Biochemist: An exposed tryptophan sits on a strand of this target, an archaeal single-stranded DNA binding protein with an Ssb-like OB fold, and we have a 93-residue minibinder directed at that face.

The target sequence: MDEFTKVKDLNQGSKRVTVLAKVLNVGEAKDIQTRYGEQKKVTEAVLGDETGKVTMSLWNEQVSQVENGDSIIVENGYVSFVRGHMRLNVGKYGAIKKADTAVESVNESVDMSEKEYQPDEVDRRPRRSFNNNRNFRSRF

The starting binder: GPKERYDLDVRYDPEKYDITEDTVELWLMELGNFIQEEIDNIFVDVEPAVDDKGEKIFRLKITTPDAEEVEKRIDEYKEEKMGDKVDMRFRKL

The two are predicted to dock like this:
């Protein structure tokens, strides 16, 4: 039986994780448009469990799937980074569901999204090749 | 194949296309999600950066074992969502 991944155990390689957490805060949604005028919504929410908290990105209908105080299960989540800060995501293979079990306590002292992430691979060697670029341009 | 590191540099001109920095950043966050959903063992970080001429750009830092699939998804997303409003350069580090 798969166990829930604890918030403190999220890392840059986390993919297809299942997280049980309490929704602490849902940010104000922003609207964006594609070049064809299609509207999309995005916001962030803070989730937490007894081990820590993390910021989660919510897109489109996901924005309406969470409210402050909910206990939720994020199924098949993955981690990405924005400006070097961790974000939990729900992809097209994932889901947000209401949890049957309430999350009773949250450790707000450990914020997985507060740290500016440095890559696991710390490149100590100087980059020698400027010619290693692969160029492509959109052509219409 | 082995995981390799890449940068995707993204340039835009807000005066020419009436787009904002915030809009482009959100597009690129969505692109990063689009790339990661279909490719295992991949890392993506979206951040502002500065090019060699001092101009503001965005950069996606990508570590992937499958650069061909990444390029395919970048091209698909760009054509569908962004078109000529951005200029992108994908390069191996």
């Amino acid at each position: 039986m798969d166990e829930f991944t604890k918030v403190k155990d999220l890392n840059q390689g986390s993919k297809r994780v299942t997280v049980l957490a309490k929704v602490l805060n849902v940010g104000e949604a922003k609207d964006i448009q594609t070049r064809y005028g299609e509207q999309k919504k995005v916001t962030e929410a803070v989730l937490g469990d007894e081990t820590g908290k993390v910021t989660m990105s919510l897109w489109n209908e996901q924005v309406s799937q969470v409210e402050n105080g909910d206990s939720i299960i994020v199924e098949n989540g993955y981690v990405s980074f924005v400006r070097g800060h961790m974000r939990l995501n729900v992809g097209k293979y994932g889901a947000i569901k209401k949890a049957d079990t309430a999350v009773e306590s949250v450790n707000e002292s450990v914020d997985m999204s507060e740290k500016e992430y440095q890559p696991d691979e710390v490149d100590r060697r100087p980059r020698r090749s400027f010619n290693n670029n692969r160029n492509f341009r959109s052509r219409f | 194949g082995p995981k390799e590191r890449y940068d995707l540099d993204v340039r835009y001109d807000p005066e020419k296309y009436d787009i904002t920095e915030d809009t482009v950043e959100l597009w690129l966050m969505e692109l990063g999600n689009f790339i990661q959903e279909e490719i295992d063992n991949i890392f993506v970080d979206v951040e502002p950066a500065v090019d060699d001429k001092g101009e503001k750009i965005f950069r996606l830092k990508i570590t992937t074992p499958d650069a061909e699939e990444v390029e395919k998804r970048i091209d698909e997303y760009k054509e569908e969502k962004m078109g000529d409003k951005v200029d992108m350069r994908f390069r191996k580090l």

Structural biologist: That is the target's Trp59. The binder's first helix lies across it, and its second strand pairs with the target's backbone around Phe81. Every structure and outcome here comes from computer prediction, with nothing measured at the bench. Each candidate is compared with the template, the best design so far.

Biochemist: What does glutamate 37 to isoleucine do, in the binder's first helix?

Structural biologist: Predicted binding is far weaker. Glu37 rests against the target's Gly91 and Lys92 and hydrogen-bonds to the Lys92 backbone. With isoleucine no reliable pose emerges, so this spot may prefer a polar side chain.

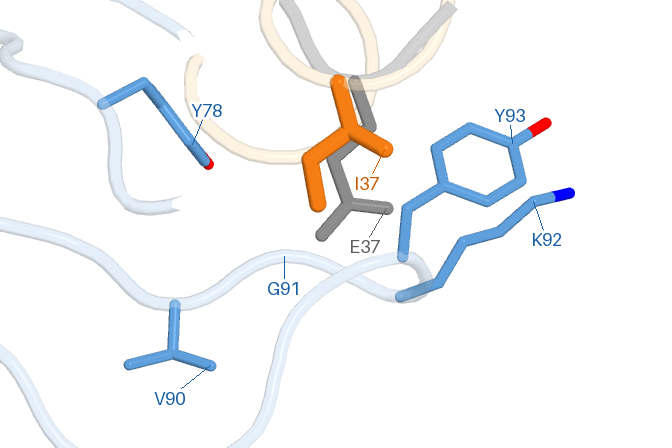
Glutamate 37 to isoleucine, overlaid on the earlier pose near target Gly91 and Lys92, with the old side chain gray, the new one orange and target residues blue. Only one of the repeated predictions is pictured each time, with dashes for its possible hydrogen bonds; some don't hold up in repeat predictions, and the text doesn't count them.

Biochemist: And glutamate 80 to proline, in the second helix?

Structural biologist: It ranks better and becomes the template. The glutamate only grazes the target's Arg35 and Tyr36, whereas proline settles against Tyr36. That ring-to-ring contact may outweigh the hydrogen bond that binder Glu37 loses.

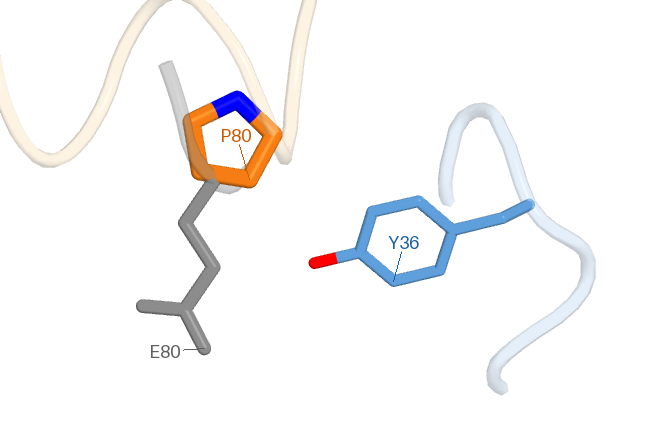
Glutamate 80 to proline, beside target Tyr36.

Biochemist: How about aspartate 45 to phenylalanine, on the second strand?

Structural biologist: It is predicted to bind far worse. Aspartate touches the target's Phe81 and hydrogen-bonds to the backbone of Arg83 and Gly84. Phenylalanine gives up those bonds and reaches the target's Tyr117, Gln118, Pro119 and Val122, while the pose shifts and binder Phe43 leaves Phe81. In this setting, the new contacts apparently fail to compensate.

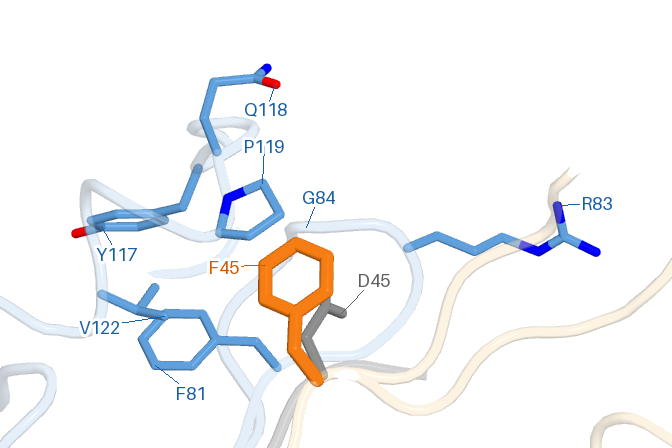
Aspartate 45 to phenylalanine, among target Phe81, Gly84, Tyr117 and Pro119.

Biochemist: What about glutamate 30 to tyrosine, in the first helix?

Structural biologist: Predicted binding is greatly reduced. Both side chains lie against the target's Lys40 and Trp59, but only glutamate forms a salt bridge with Lys40. The charge seems to matter more than added aromatic surface.

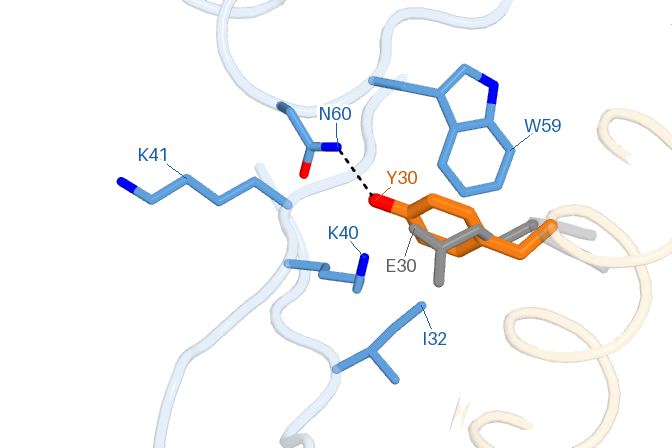
Glutamate 30 to tyrosine, near target Lys40 and Trp59.

Biochemist: And threonine 63 to isoleucine, on the third strand?

Structural biologist: Predicted binding is stronger, and the mutation is carried forward. Threonine has no lasting target contact, while isoleucine meets the target's Pro119, plausibly burying some nonpolar surface.

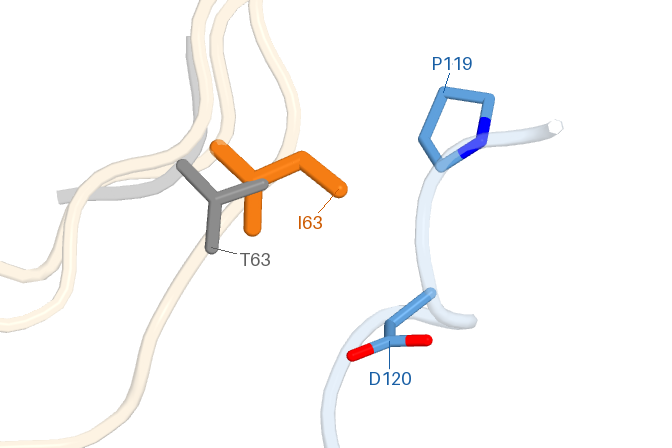
Threonine 63 to isoleucine, near target Pro119 and Asp120.

Biochemist: What happens with valine 44 to threonine?

Structural biologist: Predicted binding is essentially unchanged, so the template stays. This strand residue hydrogen-bonds to the target's Phe81 backbone to backbone, which threonine does equally well.

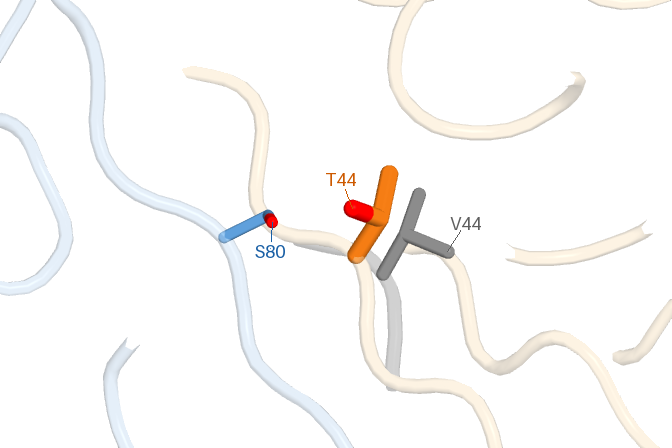
Valine 44 to threonine, beside target Ser80.

Biochemist: Take glutamate 38 to leucine, glutamate 47 to threonine and lysine 78 to methionine together.

Structural biologist: That candidate ranks worse. Binder Glu38, in the first helix, makes a salt bridge with the target's Lys92 and a hydrogen bond with Tyr93, and leucine can make neither. Position 47 stays marginal, and 78 moves from the target's Phe140 to Arg137. I suspect the lost polar contacts, though no mutation is isolated.

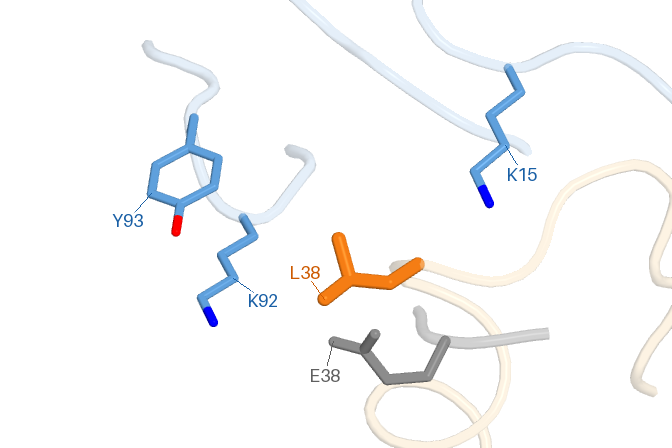
Glutamate 38 to leucine, near target Lys15, Lys92 and Tyr93.

Biochemist: What of aspartate 40 to glutamate, lysine 78 to valine and valine 86 to isoleucine?

Structural biologist: Predicted binding is weaker. In the loop after the first helix, Asp40 pairs with the target's Lys15 and Arg16, but the longer glutamate keeps only Arg16. Positions 78 and 86 lose touch with the target's Phe140, and binder Glu38 releases Tyr93. Any of these could contribute.

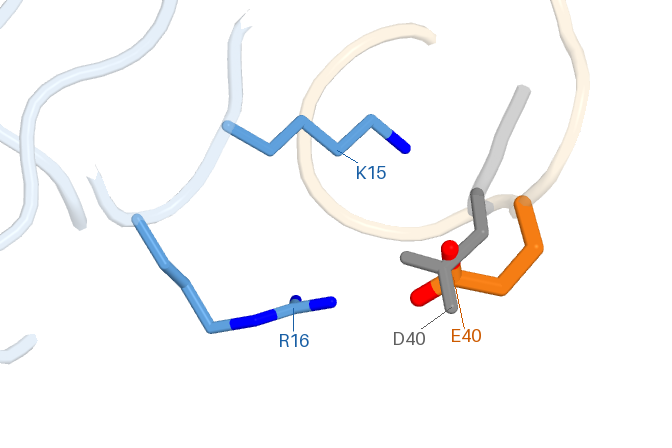
Aspartate 40 to glutamate, beside target Lys15 and Arg16.

Biochemist: And asparagine 33 to glycine, phenylalanine 43 to isoleucine and aspartate 87 to glutamate?

Structural biologist: The set is predicted to be harmless, but is not adopted. Glycine forfeits a hydrogen bond from the first helix to the target's Tyr78. On the second strand, isoleucine keeps phenylalanine's contacts with the target's Gln12, Phe81 and Pro119, suggesting a ring is unnecessary. Position 87 is peripheral either way.

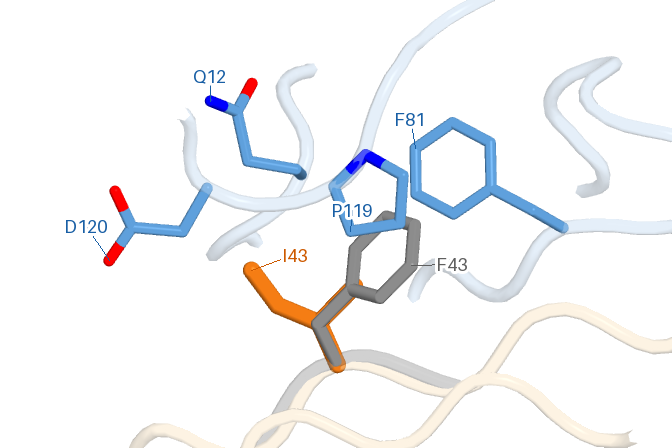
Phenylalanine 43 to isoleucine, among target Gln12, Phe81 and Pro119.

Biochemist: How do lysine 61 to isoleucine and glutamate 79 to glutamine fare?

Structural biologist: They rank about the same, leaving the template in place. Position 61 loses a faint contact with the target's Pro119, position 79 loses its salt bridge with Arg35, and the pose shifts. That bridge from the second helix looks dispensable here.

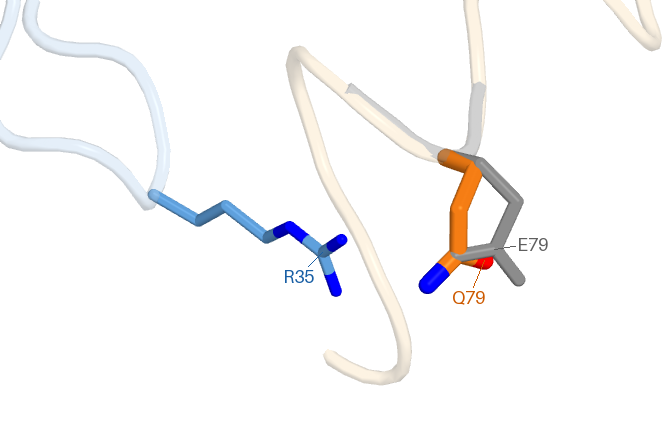
Glutamate 79 to glutamine near target Arg35, with the old binder overlaid on the new pose.

Biochemist: What about tryptophan 27 to histidine, with aspartate 45 to phenylalanine?

Structural biologist: Predicted binding is improved, and both enter the template. In the first helix, Trp27 hydrogen-bonds to the target's Gln33 backbone, while the smaller histidine nestles against Ile32 and Thr34. Phe45 again trades hydrogen bonds for the target's Tyr117 to Val122 stretch. The pose shifts, adding salt bridges from binder Arg5 to target Asp120 and binder Glu21 to target Arg83. Since Phe45 alone ranks far worse earlier, His27 or Ile63 may help accommodate it.

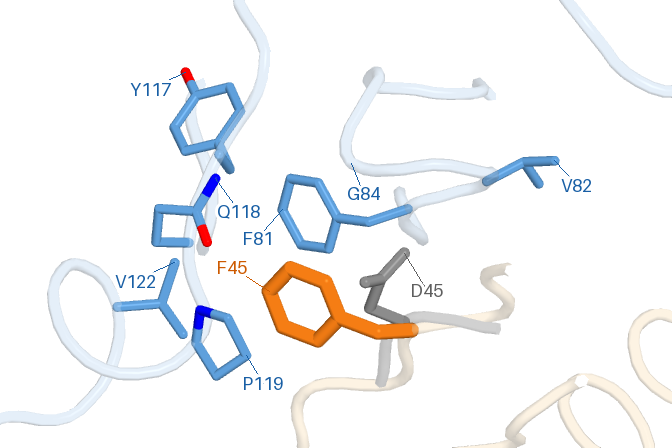
Aspartate 45 to phenylalanine, among target Phe81, Tyr117, Pro119 and Val122.

Biochemist: Now methionine 29 to isoleucine, lysine 78 to glutamate and lysine 81 to phenylalanine?

Structural biologist: This candidate is predicted to bind worse. Ile29 keeps methionine's contacts with the target's Trp59 and Val82. Position 78 leaves the target's Tyr36, and position 81 moves from Gln33 to Thr34, Lys40 and the Arg35 backbone. Binder Glu21 and Phe58 both release the target's Arg83, but the contacts single out no cause.

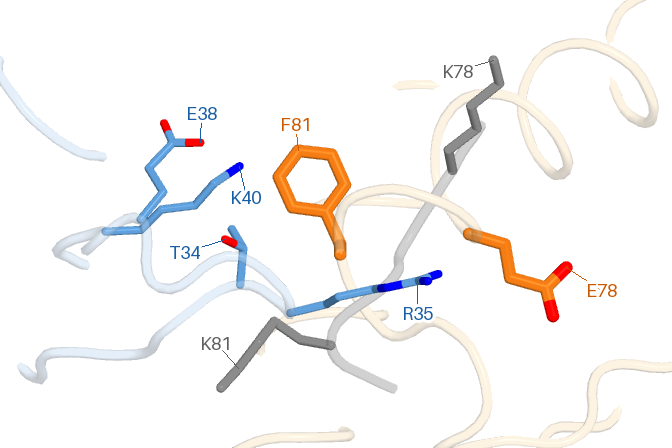
Lysine 81 to phenylalanine and lysine 78 to glutamate near target Thr34, Arg35 and Lys40, with the old binder overlaid on the new pose.

Biochemist: And glutamate 25 to lysine, phenylalanine 34 to tyrosine and phenylalanine 45 to leucine?

Structural biologist: They rank far worse, with no dependable placement of the binder. In the template, Glu25 forms a salt bridge with the target's Arg83, which lysine would probably repel. Phe34 leans on the target's Arg35, and leucine may underfill the space Phe45 occupies. These effects cannot be separated.

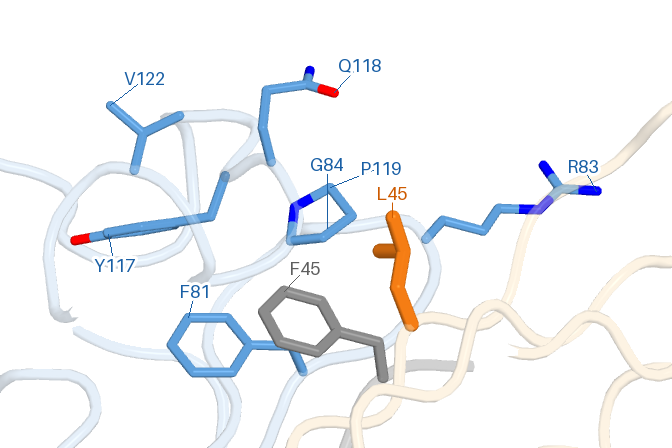
Phenylalanine 45 to leucine, among target Phe81, Tyr117 and Pro119.

Biochemist: What does glutamate 30 to tyrosine do on this template?

Structural biologist: It is predicted to be very harmful again. Glu30 now pairs with both Arg35 and Lys40 of the target, and tyrosine leaves the pose unresolved. That strengthens the case for an acid here.

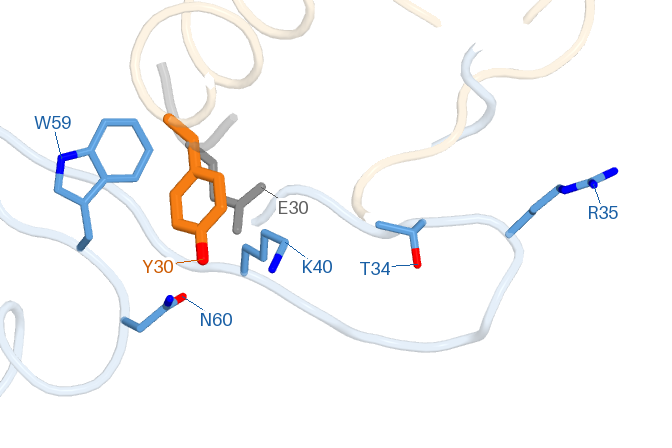
Glutamate 30 to tyrosine, near target Arg35, Lys40 and Trp59.

Biochemist: How about asparagine 33 to isoleucine, phenylalanine 34 to aspartate and phenylalanine 58 to aspartate?

Structural biologist: Predicted binding is far weaker, and no trustworthy complex emerges. Asn33 only brushes the target here, while Phe34 and Phe58 lie against its Arg35 and Arg83. Replacing those rings with small charged groups may remove packing or unsettle the binder's fold, though individual effects are unknown.

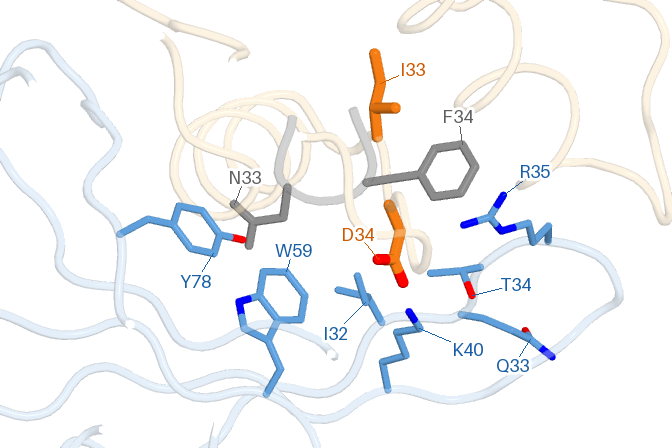
Asparagine 33 to isoleucine and phenylalanine 34 to aspartate, overlaid on the earlier pose near target Arg35, Trp59 and Tyr78.

Biochemist: And phenylalanine 45 to glutamate?

Structural biologist: It ranks far worse. Glutamate keeps the target's Phe81 and hydrogen-bonds to the Gly84 backbone, but loses Tyr117, Gln118, Pro119 and Val122. The pose shifts, and binder Arg5 and Glu21 lose salt bridges. This template appears to rely on the ring.

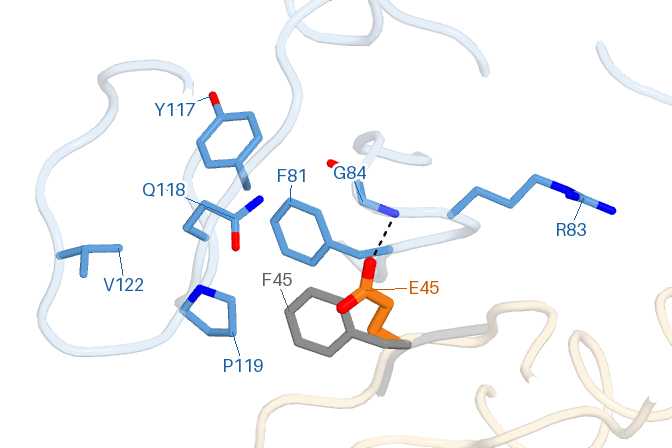
Phenylalanine 45 to glutamate, among target Phe81, Gly84 and Pro119.

Biochemist: What of threonine 23 to glutamine, phenylalanine 43 to isoleucine and proline 80 to glutamate?

Structural biologist: The candidate is predicted to bind better and becomes the template. Threonine has no stable contact, whereas Gln23 reaches from the first helix to the target's Ile32 and hydrogen-bonds to the Asp31 backbone. Position 43 exchanges the target's Asp123 for Phe81. The restored Glu80 only skims the target, but binder Glu79 regains its salt bridge with Arg35. The credit belongs to the set.

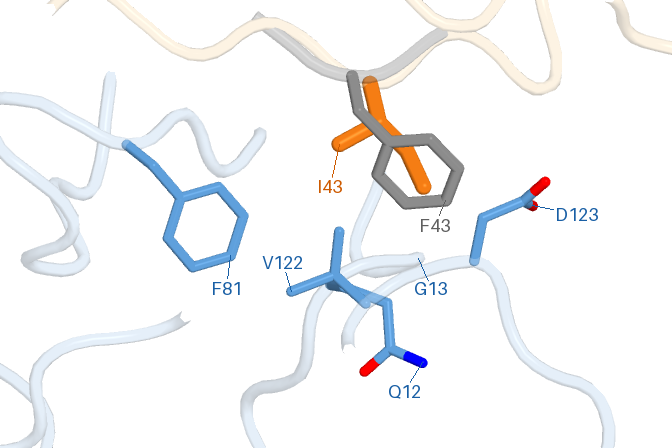
Phenylalanine 43 to isoleucine, among target Gln12, Phe81 and Val122.

Biochemist: And glutamate 37 to glutamine, aspartate 40 to tryptophan and isoleucine 42 to leucine?

Structural biologist: Predicted binding is sharply reduced. Gln37 still touches the target's Lys92, but Trp40 loses the salt bridge with Arg16, and Leu42 loses a slight contact with Lys15. Binder Gln36 and Glu38 also shed hydrogen bonds. Removing acids beside basic target residues may be responsible.

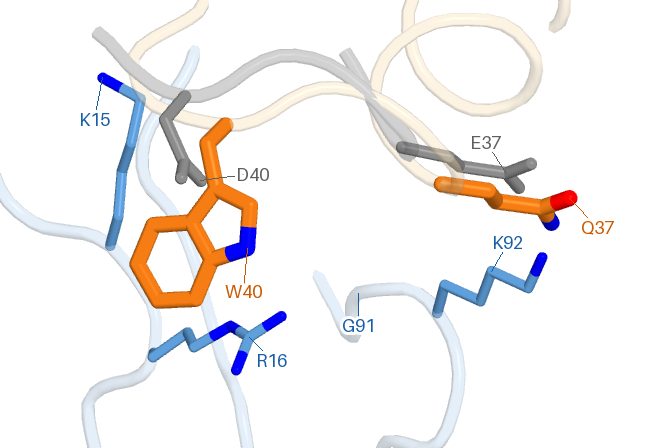
Glutamate 37 to glutamine and aspartate 40 to tryptophan, near target Lys15, Arg16 and Lys92.

Biochemist: Which design comes out best overall?

Structural biologist: The one carrying Gln23, His27, Ile43, Phe45 and Ile63, with position 80 back to glutamate. It ranks far better than the start, and its interface is predicted with confidence.

Its sequence: GPKERYDLDVRYDPEKYDITEDQVELHLMELGNFIQEEIDNIIVFVEPAVDDKGEKIFRLKIITPDAEEVEKRIDEYKEEKMGDKVDMRFRKL

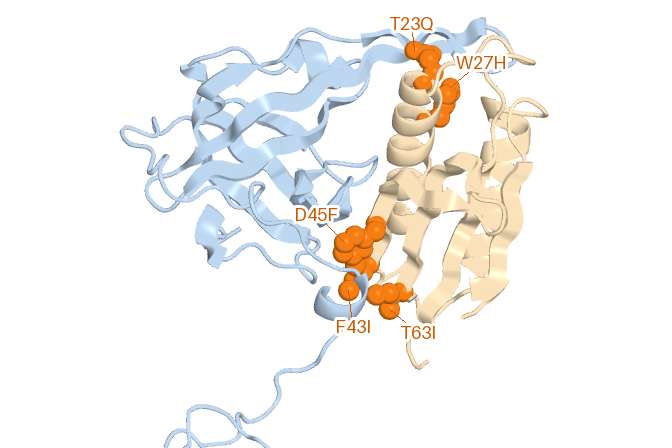
The final complex, with the target pale blue, the binder pale orange and side chains that differ from the start as orange spheres.

Biochemist: So what does this target want from a binder?

Structural biologist: The predictions favor acids facing its basic residues, most clearly binder Glu30 at target Lys40, and probably Glu25 at Arg83, Glu38 at Lys92 and Asp40 at Arg16. Binder Leu26 and Met29 supply nonpolar cover for target Ile32 and Trp59, with polar Gln23 and His27 alongside. Binder positions 44 and 46 pair with the target's strand through their backbones. Nonpolar side chains at 43 and 63 suit the region around target Phe81 and Pro119, as does phenylalanine at 45, though only in the later setting with His27 and Ile63. The predictions argue against tyrosine at 30, isoleucine at 37, glutamate at 45 in that setting and, less certainly, stripping the acids from 25, 38 or 40.